Side-chain swaps in a nanobody against an Ignavibacteria RNA-binding protein

The starting design is a nanobody (VHH) that sets its three CDR loops against a mostly helical surface of an RNA-binding protein from Ignavibacteria. Every structure and outcome here comes from computation, and no binding has been measured.

Target, possibly one domain of the protein: MHNKFVSIKEALNTNPELSNIRNIVKQSEVVEKFFSVFPEMEKVVTPVRVNKKVLMLKVESSVLRSELKFNESLMVETINKFFNEERVRSVRFAS

Starting binder: EVQLVESGGGVVQPGGSLRLSCAASGFTFSTHVLYWYRQAAGIERELIARILVFNIPSYVDSVKGRFTISRDNSENTMYLQMNSLRAEDTGLYYCAAKPQAKAPNSPPDYWGQGTLVTVSS

Predicted structure:
């Protein structure tokens, strides 16, 4: 008889049938912790979602949007270093 | 060799203005978060303003509305415009820098020697 009990965290990391759930959790974590990465952006940027490692941001200021686009690679690098894993590959902007 | 050199300090009356400069060399200025700290006599150095690579500034409450941080990447220089100066603004002002991609709460990697600001009546 094999012991099938594992922690929820272990099951998420080791069970191949849970791969989609792992990806959804990782994507939501980027949005949930966005202001832990960039506390200064709290009132000027809204993280919307991550899909296929593309982070969607809502930024109302066109000047700020241009600054973030110009420095997209640094934004991506900062996020991924925070998580110690590639969570985002690129950033897109909604209005 | 990394260098951060502050300038623009001096003696000023309460209500006056000063503009501090921080000239940087020896690292890629445009990819670093930049900071102003100040230290009054007998007190630990305190962060007063910082500015991200994305040109987003932040300030402690005691200087909001009076101080303005800015950066000019083409000149490798950061500024602090200080208006409505008060006696409690007296102290040694340091610029500092850290790569943008480092953890947001980690301390700055590079520091200047400071410039003295004295606000006295």

Numbering is sequential along each chain, with no antibody scheme. In CDR2, binder F54 lies among target F38, M41, L68, N71 and M75, while binder I56 meets target E40, M41 and L64, and binder V53 touches target N71 and L74. Target E40 also contacts binder L52 and forms a salt bridge with binder R50. In CDR1, T31 rests on target L74. In CDR3, Q100 makes a backbone hydrogen bond to target T78, A101 sits against target E77 and K81, and P104 meets target V37.

Each variant is compared with the parent sequence, meaning the best design so far. All swaps are in the binder.

1. Q: What does S58E do in CDR2? A: The variant is predicted to bind more weakly. Serine only grazes target E40, and with glutamate the binder has no reliable placement. Repulsion between the acids is conceivable in this parent, but no modelled contact establishes it.

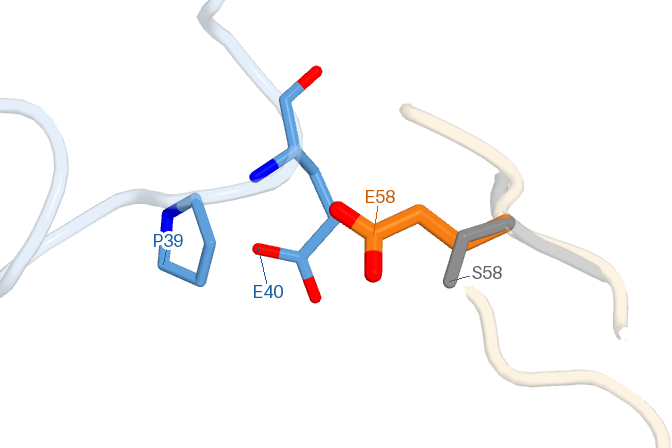
S58E overlaid on the parent's pose, with the old side chain gray, the new one orange, and target P39 and E40 blue. Dashes in these pictures mark polar contacts in a single prediction; the text goes by what most predictions agree on, which may be fewer bonds.

2. Q: How does I56H, also in CDR2, fare? A: Predicted binding is much weaker. Isoleucine lies against target E40, M41 and L64, whereas the histidine variant cannot be placed with confidence. A polar ring probably makes a poor partner for the greasy methionine and leucine.

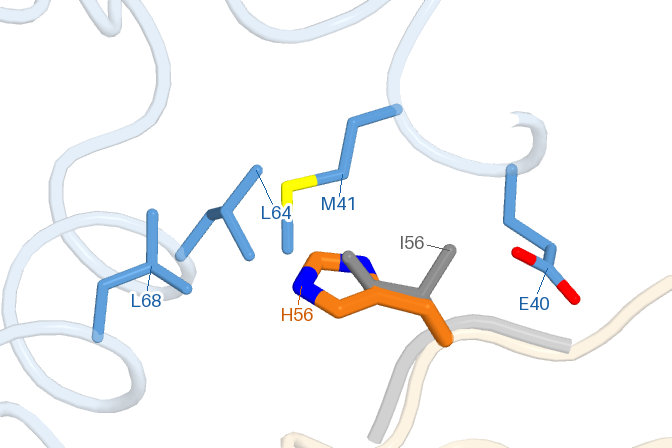
I56H overlaid on the parent's pose, with target E40, M41, L64 and L68.

3. Q: And I56T? A: This too is predicted to bind far more weakly, and no dependable pose emerges. Threonine keeps isoleucine's branching but is shorter and carries a hydroxyl, which suggests that target M41 and L64 need nonpolar bulk. I56 stays.

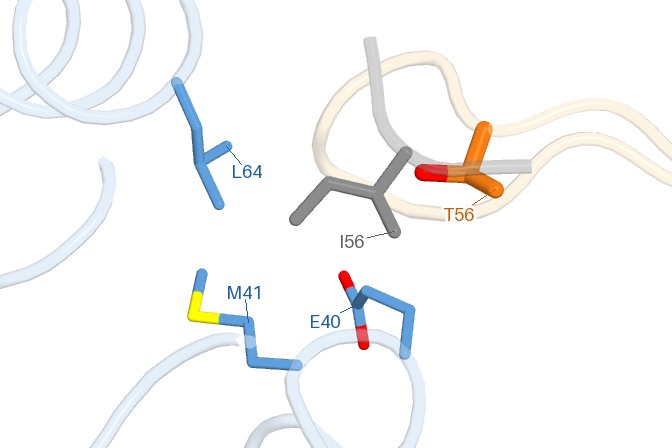
I56T beside target E40, M41 and L64.

4. Q: What comes of Q100E+A101Y in CDR3? A: The pair is expected to weaken binding greatly. The parent's Q100 bonds to target T78 and its A101 touches target E77 and K81, but the variant's contacts are uncertain. The new charge, the large ring or both could be responsible.

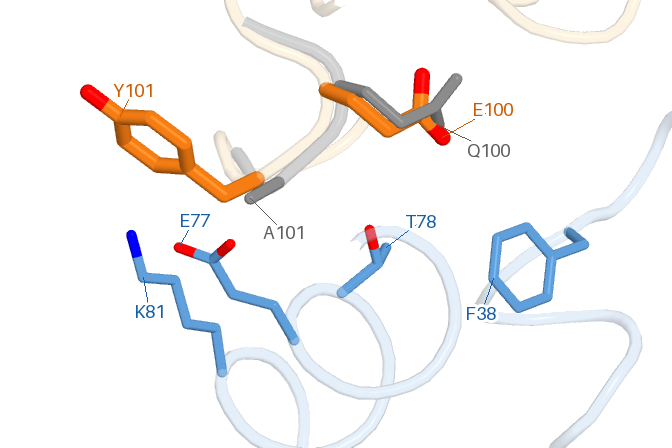
Q100E+A101Y overlaid on the parent's pose, with target F38, E77, T78 and K81.

5. Q: What about H32Y+L52S, spanning CDR1 and CDR2? A: This variant is predicted to bind more tightly and becomes the parent sequence. Neither histidine nor tyrosine at position 32 holds a steady contact with the target, and serine at 52 touches target E40 as leucine does. Elsewhere, binder R50 loses its salt bridge to target E40, binder V53 leaves target N71, and binder A101 leaves target E77. These contacts do not explain the gain, and neither swap can take the credit alone.

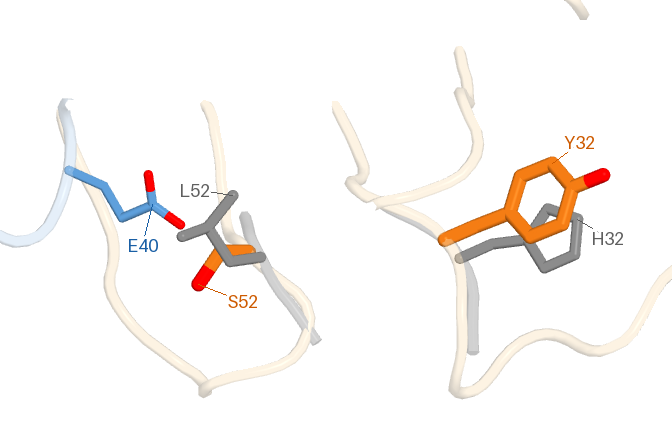
H32Y+L52S shown with target E40.

6. Q: What does S58E do in this new parent? A: Now the prediction is tighter binding, and the swap is carried forward. Serine has no lasting contact here, while glutamate rests against target E40 despite their like charges. The added contact may outweigh the repulsion once H32Y+L52S is present. Set beside variant 1, this shows that a swap's effect can reverse with the surrounding sequence.

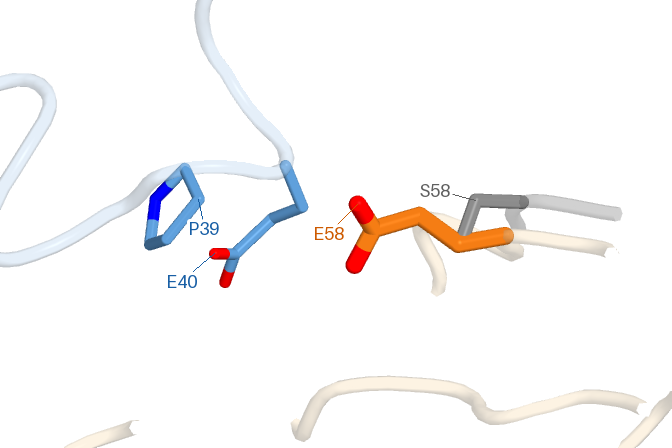
S58E beside target P39 and E40.

7. Q: Where does S52Y in CDR2 lead? A: It leads to much weaker predicted binding. Serine fits against target E40, but the tyrosine variant finds no convincing pose. There may be too little room for an aromatic ring.

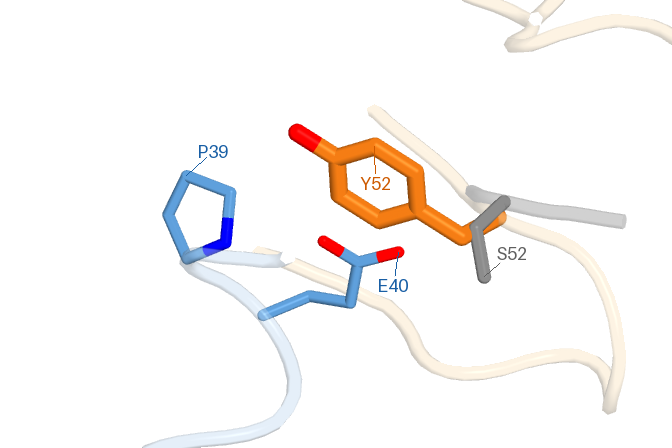
S52Y overlaid on the parent's pose, with target P39 and E40.

8. Q: What is the effect of P104N in CDR3? A: The variant is predicted to bind more weakly. In this parent, proline leans on target P39. Asparagine keeps that contact and adds hydrogen bonds to the backbone of target S36 and V37. Those bonds perhaps fail to repay the cost of shedding water and giving up proline's stiffness.

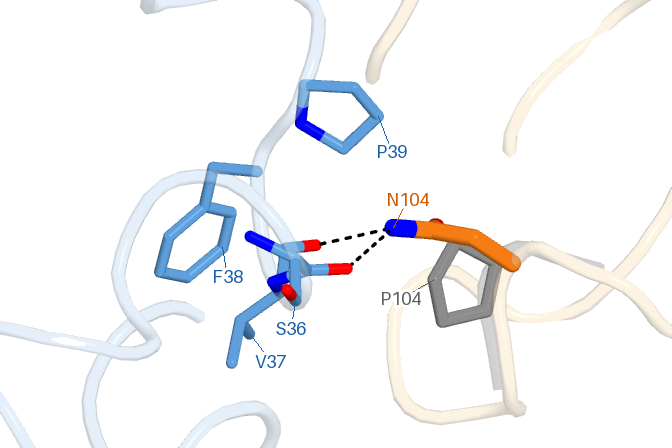
P104N with target S36, V37, F38 and P39.

9. Q: How does Q100I, in the same loop, compare? A: Computed binding weakens sharply. Glutamine only brushes target F38, E40 and T78, yet isoleucine leaves the binder's placement uncertain. Such light contacts hardly explain the loss, though a residue branched close to the backbone might reshape the loop.

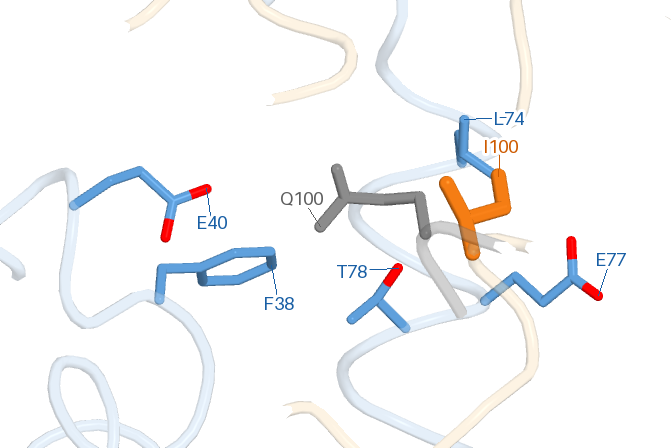
Q100I overlaid on the parent's pose, with target F38, E40, L74, E77 and T78.

10. Q: What happens with F54I in CDR2? A: The nanobody is predicted to bind far more weakly. Phenylalanine nestles among target F38, M41, L68, N71 and M75, and isoleucine yields no trustworthy arrangement. Being hydrophobic is apparently not enough for this largely nonpolar patch.

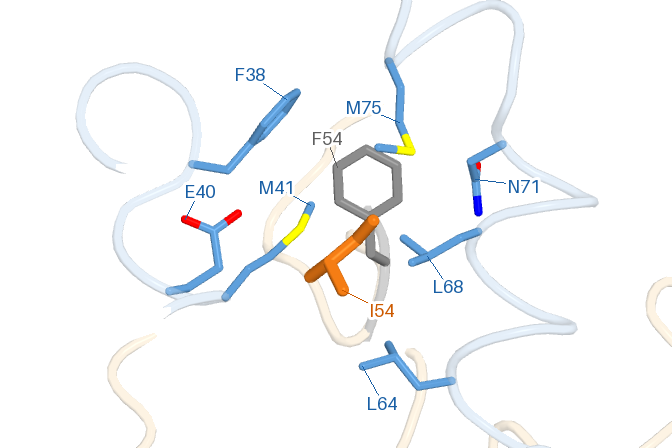
F54I with target residues including F38, M41, L68, N71 and M75.

11. Q: What follows from E58D+A101K, in CDR2 and CDR3? A: A large drop in predicted binding follows. The shorter aspartate loses glutamate's contact with target E40. Lysine keeps alanine's contact with target E77 but loses the one with target K81, possibly through repulsion between positive charges. Either swap, or both, may cause the drop.

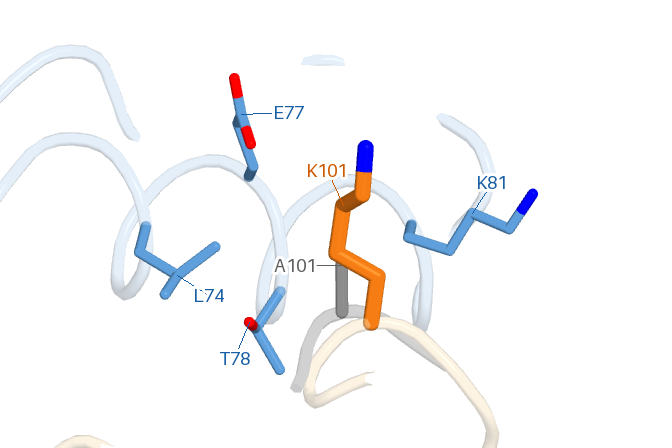
The A101K swap with target L74, E77, T78 and K81.

12. Q: What does F54V bring to CDR2? A: It is expected to bind much more weakly, with no reliable pose. Valine is smaller even than isoleucine and probably cannot span the patch from target F38 to L68 as the ring does.

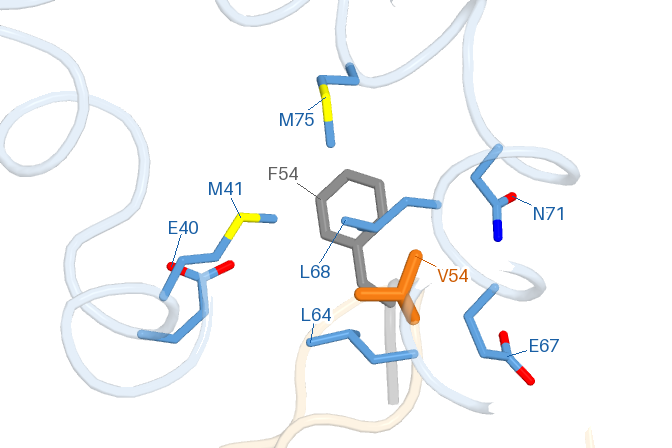
F54V overlaid on the parent's pose, with target residues including M41, L68, N71 and M75.

13. Q: And F54N? A: Again, modelled binding is far weaker and the placement is unresolved. Asparagine could in principle hydrogen bond to target N71, but it offers little to the nonpolar residues around phenylalanine. Together, the replacements point to a need for a large, flat, hydrophobic side chain.

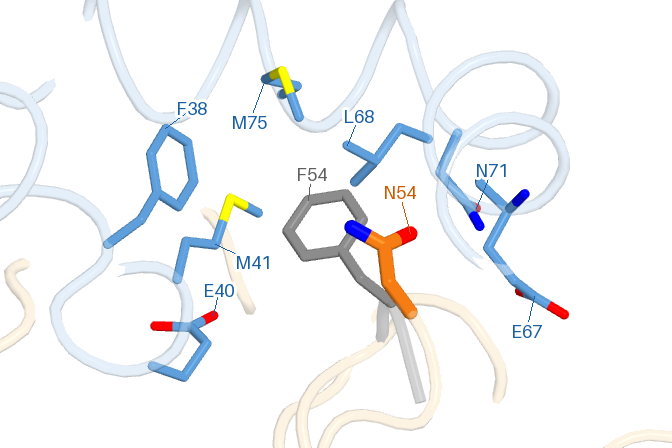
F54N overlaid on the parent's pose, with target residues including F38, M41, L68, N71 and M75.

14. Q: How does S52N in CDR2 turn out? A: It is predicted to bind much more weakly. Serine's contact with target E40 gives way to an uncertain pose, so polarity alone seems insufficient. Size is not a full explanation either, since the starting design accommodates leucine here.

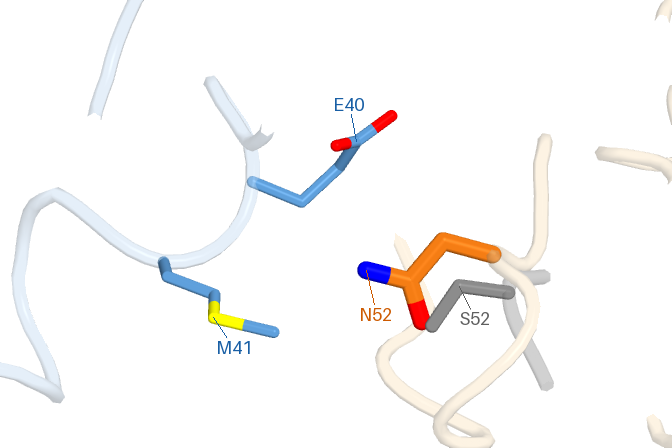
S52N beside target E40 and M41.

15. Q: What does A101T do in CDR3? A: Tighter binding is predicted, and this variant becomes the parent sequence. Alanine touches target E77 and K81, whereas threonine settles against target E77 and T78. Its small branched side chain may fit this stretch of helix more closely.

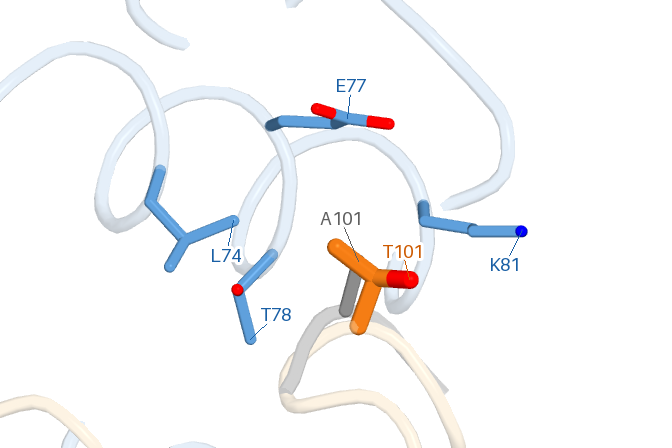
A101T with target L74, E77, T78 and K81.

16. Q: What about T101S? A: The variant is predicted to bind more weakly, so threonine stays. Serine touches target E77 and K81 and hydrogen bonds to the latter, but loses target T78. The packing allowed by threonine's methyl group seems to be worth more than that bond.

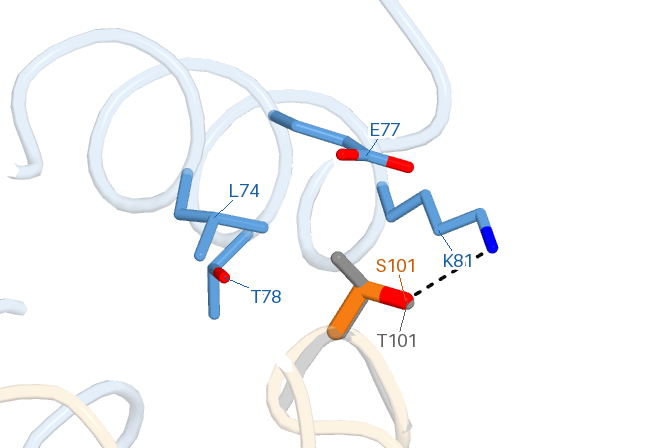
T101S with target L74, E77, T78 and K81.

The best design overall is variant 15, which carries H32Y+L52S+S58E+A101T. It is predicted to bind far more tightly than the start, and its interface is modelled with confidence.

Final binder: EVQLVESGGGVVQPGGSLRLSCAASGFTFSTYVLYWYRQAAGIERELIARISVFNIPEYVDSVKGRFTISRDNSENTMYLQMNSLRAEDTGLYYCAAKPQTKAPNSPPDYWGQGTLVTVSS

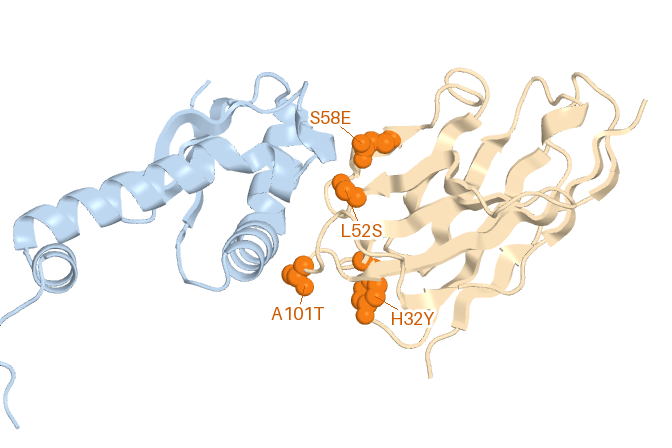
The whole final complex, with the target pale blue, the binder pale orange and the side chains that differ from the start as orange spheres.

What this target wants, according to the predictions, is a hydrophobic anchor in CDR2: aromatic F54 against target F38, M41, L68, N71 and M75, and aliphatic I56 against target M41 and L64. Beside target E40, they favor binder S52, introduced together with Y32, and binder E58 once that pair is present. In CDR3 they favor a compact threonine at 101 against target E77 and T78, proline at 104 against target P39, and glutamine at 100, which in the final design joins binder T31 and V53 on target L74.

The predictions disfavor smaller nonaromatic residues at binder position 54, polar ones at 56, tyrosine or asparagine at 52, isoleucine at 100, and the pairs Q100E+A101Y and E58D+A101K. At 101 and 104, they prefer keeping threonine and proline to gaining hydrogen bonds through serine or asparagine.